The target is a bacterial HMA domain-containing protein.

Target sequence: MSIKIKVNGMSCGHCKDRVEKGLAQLSGVKAVRVDLKAGTAEVEGDVTDDTLRTAIDDLGYTYGGHV

Starting nanobody, numbered sequentially along the chain: QVQLVESGGGLVQAGGSLRLSCAASGRTAGVRRMGWFRQAQGKEREFVATIGWLSGIIYYTNSVKGRFTISRDDATNTVYLQMNSLKPEDTAIYYCAARLPSGSIGYESESDYKYWGQGTQVTVSS

The two are predicted to dock like this:
Amino acid sequence: MSIKIKVNGMSCGHCKDRVEKGLAQLSGVKAVRVDLKAGTAEVEGDVTDDTLRTAIDDLGYTYGGHV
Amino acid sequence: QVQLVESGGGLVQAGGSLRLSCAASGRTAGVRRMGWFRQAQGKEREFVATIGWLSGIIYYTNSVKGRFTISRDDATNTVYLQMNSLKPEDTAIYYCAARLPSGSIGYESESDYKYWGQGTQVTVSS
């Protein structure tokens, strides 16, 4: 299962690594791929939209919804 | 207003363990992350570990990975730092810090955290 979400506020050189490593800690997540230019994260695994929203907010970014 | 009170510091021999506690009180509903920083004499305060309030997402500075464990007890609004395999270079004042949901996209800088405790001394002797 794969879900792509919009993540606003990823403006730094290290944002990709932070989001990828952070989301990878969530239960059920198998892989995370961030596209800084698109401002998106593609999340592979069994994880809910609410869990991803909470995690993105926690990391200090803005959750922009399901793509 | 969030108040943070650290405890658990002390003197320990190298190789030993300590567990630090940070109790949060006041208007804690807005807290996004809590973390630990430390300041050795003559040095700048440095990031140690952080944990997300709801997400549970954890980050550590490299020098403590595998030795320190941060955790949170939801029932008591308390964050812990379990410090194992302590070394003399871990000697420092350890500060608890809390972040609200505003402006910051990092977790490693002092400017990412609004509320701070007064610190607890950890001294590791050889």

All structures and binding outcomes here are predicted by computation, not measured.

The first candidate carries G52Y, at a CDR2 glycine that only grazes target D58. In terms of predicted binding, the swap makes the binder far inferior to the starting design, which remains the running best. No reliable bound pose emerges. A likely reason is that a tyrosine ring cannot fit where glycine, with no side chain, lies close to the target.

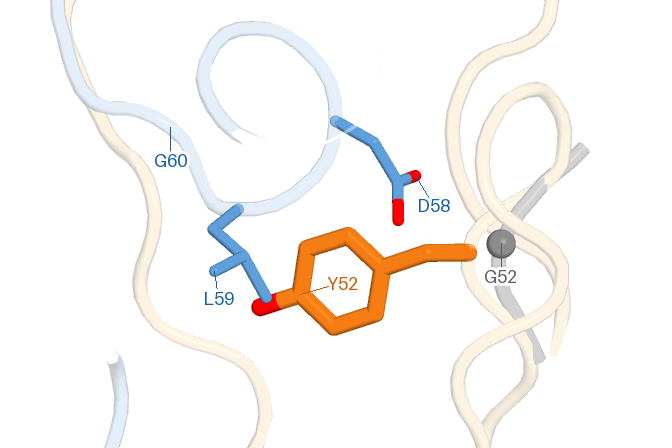
G52Y is laid onto the earlier design's pose, with the old residue in gray, the new side chain in orange and target D58, L59 and G60 in blue. Throughout, dashed lines are the polar contacts of just the one model drawn; some don't hold up in repeat predictions, and the text doesn't count them.

R32N replaces a CDR1 arginine in light contact with target D57 and D58. Predicted affinity is compromised. The asparagine brushes the same residues, but elsewhere binder E108 loses its salt bridge with target R18. That indirect loss may explain the decline, since the local contacts hardly change.

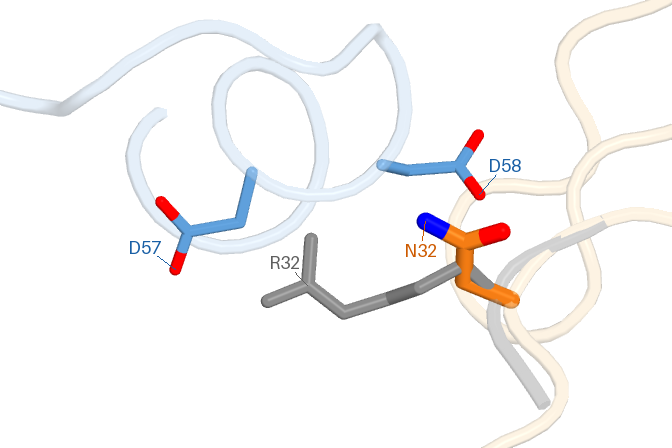
R32N is shown with target D57 and D58.

S102A alters a CDR3 serine that makes no lasting contact with the target. The swap appears to have no effect on modelled binding and is not kept. Alanine also stays clear of the target, so the missing hydroxyl probably has no interface role.

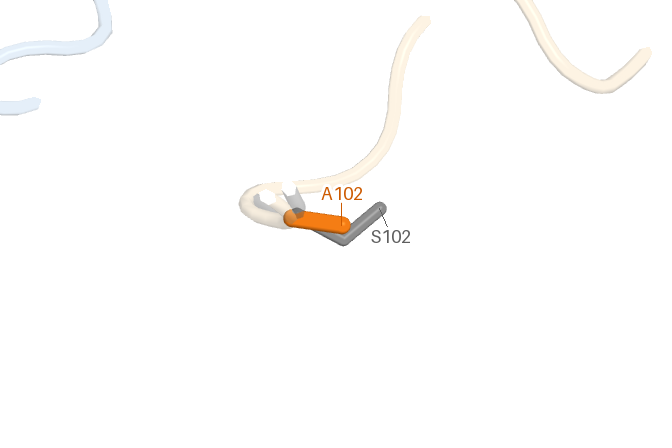
S102A is shown with no target residue near enough to draw.

Y59T replaces a CDR2 tyrosine that hydrogen-bonds to the backbone of target R18 and rests against target L59. The candidate is predicted to be far inferior to the running best, and it has no dependable pose. Threonine retains a hydroxyl, but is probably too short to reach that backbone or cover the surface beneath the ring.

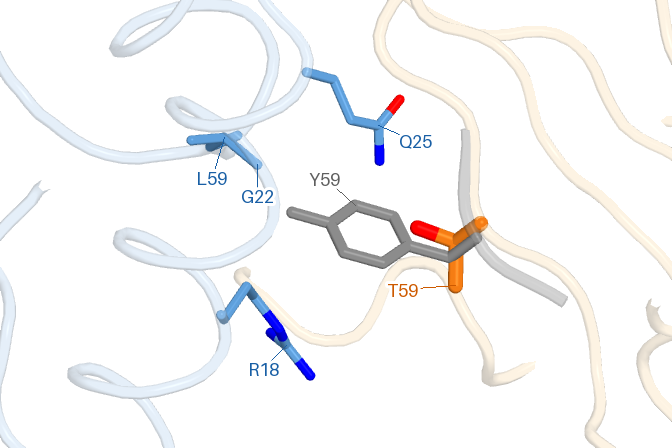
Y59T is shown with target R18, G22, Q25 and L59.

R32H returns to the CDR1 arginine that skims target D57 and D58. Computed affinity is essentially unaltered, and arginine stays. Histidine hydrogen-bonds to the backbone of both aspartates and lies against D58, while binder L54 loses its contact with target T54. The gains and the loss may offset each other.

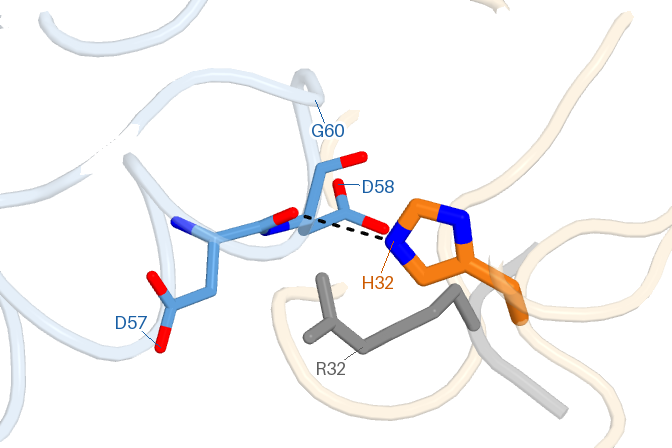
R32H is shown with target D57, D58 and G60.

I57V shortens a CDR2 isoleucine nestled among target G22, L26, A55 and L59. The swap appears to impair predicted binding severely, and the binder can no longer be placed with confidence. Valine is only one carbon smaller, which suggests that this nonpolar patch needs the full reach of isoleucine to be filled snugly.

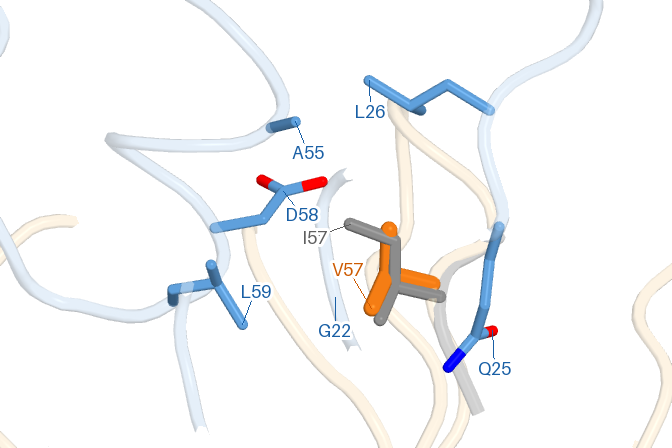
I57V is shown with target G22, Q25, L26, A55, D58 and L59.

Y59L puts leucine in place of the CDR2 tyrosine that spans target L59 and the backbone of target R18. In modelled binding, the candidate is inferior to the running best. Its pose is uncertain, although the setback is smaller than with threonine. Leucine may preserve some nonpolar contact, but its side chain cannot supply the hydrogen bond.

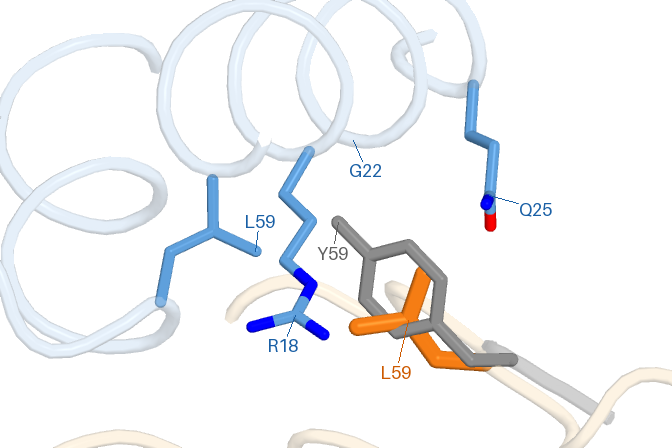
Y59L is shown with target R18, G22, Q25 and L59.

Y59K exchanges the same tyrosine, with its contacts to target R18 and L59, for lysine. Predicted affinity is severely compromised, and no credible pose results. Lysine is long but lacks a flat ring, and it would presumably bring a positive charge against a leucine and near an arginine on the target.

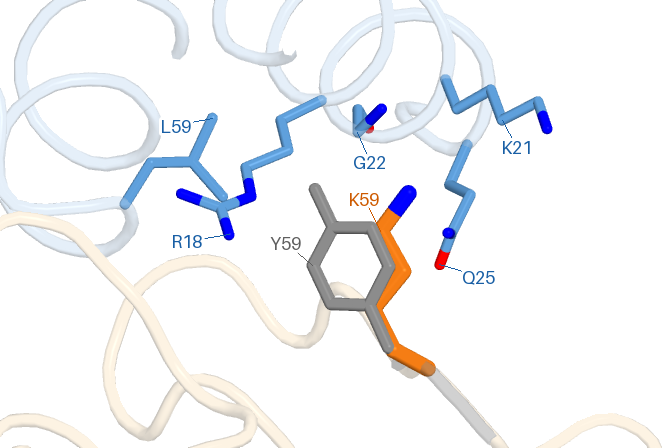
Y59K is laid onto the earlier design's pose beside target R18, K21, G22, Q25 and L59.

L54R changes a CDR2 leucine that leans on target T54. The swap appears to improve predicted binding, and this candidate becomes the running best. Arginine keeps the T54 contact, and its backbone now hydrogen-bonds to target D58. Its long aliphatic stem probably stands in for leucine, while its positive charge may suit the acidic surroundings of target D57 and D58.

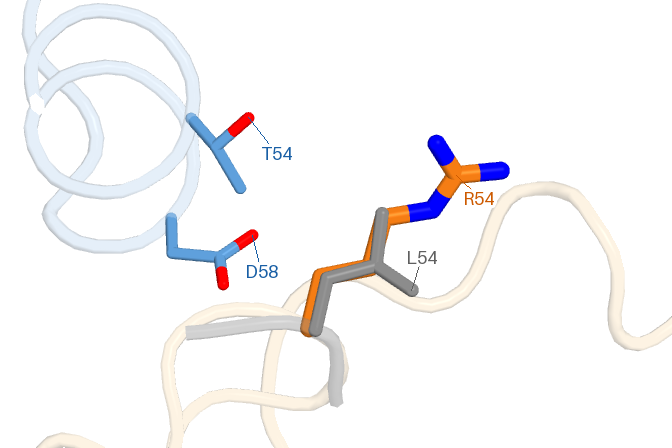
L54R is shown with target T54 and D58.

Y59K is next made with L54R in place, where the tyrosine bonds to the backbone of target R18 and lies against target R18, G22 and L59. The resulting binder is predicted to be far inferior to the running best. Again there is no reliable pose, suggesting that the gain at binder position 54 cannot make up for losing the tyrosine.

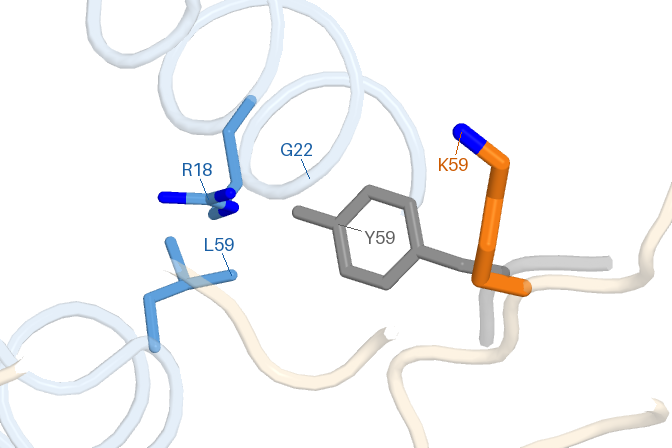
Y59K is shown with target R18, G22 and L59.

Y107D replaces a CDR3 tyrosine that rests on target R18. Computed affinity is improved, and the swap is carried forward with L54R. The aspartate makes only glancing contact with target C12, H14 and R18. Elsewhere, binder R32 settles against target D58, and binder R33 and R99 now lie near the like-charged target R18. An acidic group may ease this crowding of positive charge, though the contacts alone do not clearly explain the gain.

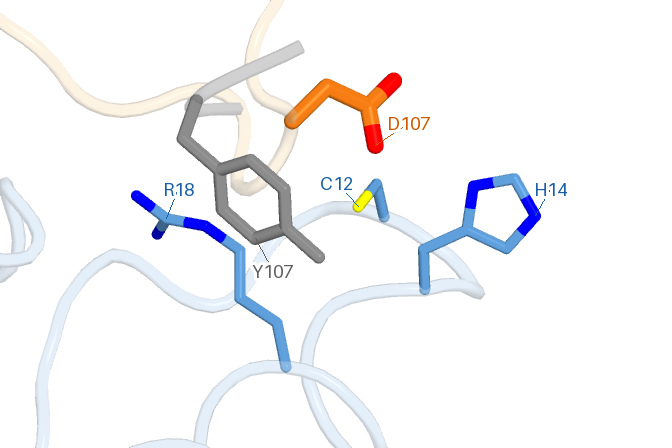
Y107D is shown with the old binder laid onto the new pose, beside target C12, H14 and R18.

I58S alters a CDR2 isoleucine whose backbone hydrogen-bonds to target Q25. The swap appears to impair modelled binding and is dropped. Serine keeps that bond, while binder R32 loses its packing against target D58 and binder R33 gains a hydrogen bond to the D58 backbone. The local contact does not account for the decline; the branched isoleucine may help hold this segment in shape.

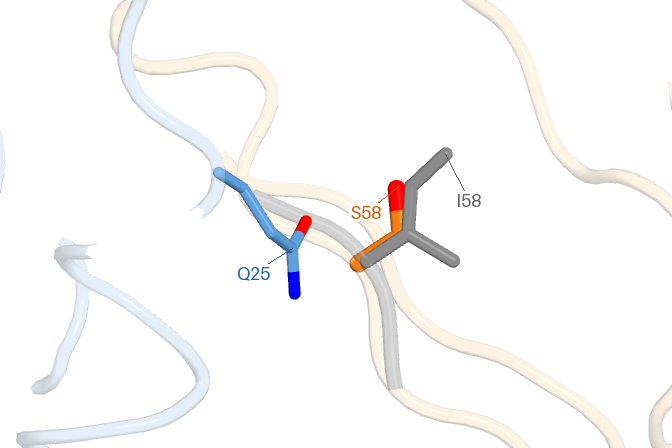
I58S is shown with target Q25.

R33M replaces a CDR1 arginine that forms a salt bridge with target D58 in the starting design, but now simply lies against target D58 and L59, close to target R18. In predicted binding, the candidate is superior to the running best and takes its place. Methionine keeps the packing, and the backbone of binder W53 gains a hydrogen bond to target D58. The likely benefit is that a long, neutral side chain fills the space without repelling target R18.

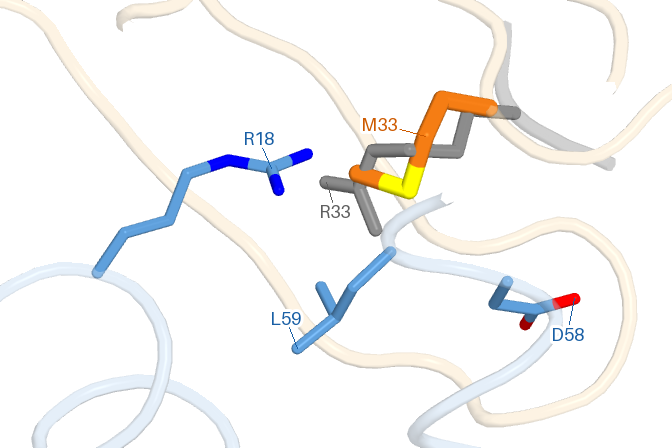
R33M is shown with target R18, D58 and L59.

R54H revisits the CDR2 arginine, which by now forms salt bridges with target D57 and D58 in addition to its contact with target T54 and its backbone bond to D58. Predicted affinity is about unaltered, so arginine is retained. Histidine gives up the salt bridges and the T54 contact, but keeps the backbone bond and adds a side-chain hydrogen bond to D58. That bond may compensate, implying that the salt bridges are not essential.

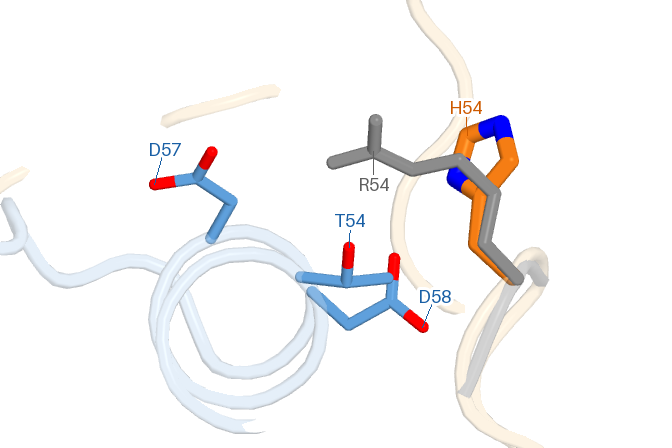
R54H is shown with target T54, D57 and D58.

S102T adds a methyl group to the CDR3 serine, which still has no persistent partner on the target. The swap appears to leave computed binding unchanged and is not adopted. Like alanine, threonine forms no stable contact, consistent with a position outside the interface.

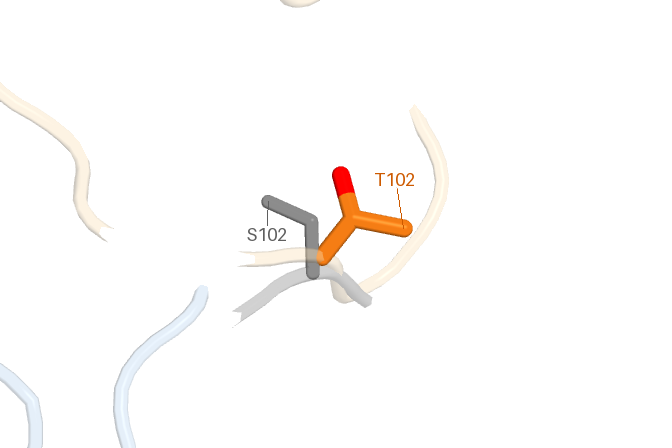
S102T is shown with no target residue within drawing distance.

S55N enlarges a CDR2 serine that sits against target A55 and D58 and hydrogen-bonds to D58 through both backbone and side chain. The binder is expected to be far inferior to the running best. No trustworthy pose is found. Asparagine can also form hydrogen bonds, but its larger amide probably does not fit the tight space that the hydroxyl occupies.

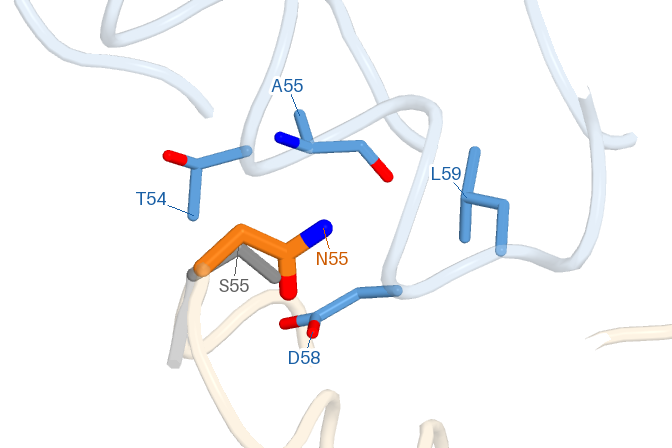
S55N is laid onto the earlier design's pose beside target T54, A55, D58 and L59.

The best design overall combines R33M, L54R and Y107D. It is predicted to bind far better than the starting nanobody, and its interface is modelled with confidence.

Final sequence: QVQLVESGGGLVQAGGSLRLSCAASGRTAGVRMMGWFRQAQGKEREFVATIGWRSGIIYYTNSVKGRFTISRDDATNTVYLQMNSLKPEDTAIYYCAARLPSGSIGDESESDYKYWGQGTQVTVSS

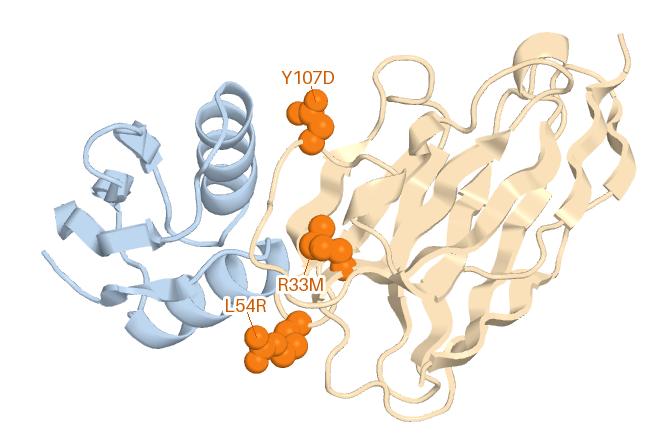
The whole final complex is shown with the target in pale blue, the binder in pale orange and the side chains that differ from the start as orange spheres.

Against this target, the predictions favor a binder whose CDR2 fits closely onto the helices. Binder position 57 needs a nonpolar side chain with the reach of isoleucine to cover target G22, L26, A55 and L59. Binder position 59 does best with tyrosine, which combines ring packing with a hydrogen bond to the backbone of target R18. Near target D58, the preference is for small residues, glycine at binder position 52 and serine at 55, with the backbone of binder residues 53 to 55 bonding to that aspartate. Arginine and histidine serve about equally at binder position 54, and isoleucine is preferred to serine at 58, although the bond to target Q25 comes from its backbone.

Around target R18, the predictions favor less positive charge on the binder: a neutral methionine at position 33, a salt bridge from E108, and aspartate at 107, which in the final design rests against target H14 and hydrogen-bonds to it. Binder I105 extends the contact to target G60 and Y61. Binder position 102 tolerates the small residues tried, and position 32 accepts arginine or histidine but fares worse with asparagine. The changes to avoid on the binder are added bulk at 52 or 55, a shorter side chain at 57, loss of the tyrosine at 59, and a positive charge at 33 where it lies close to target R18.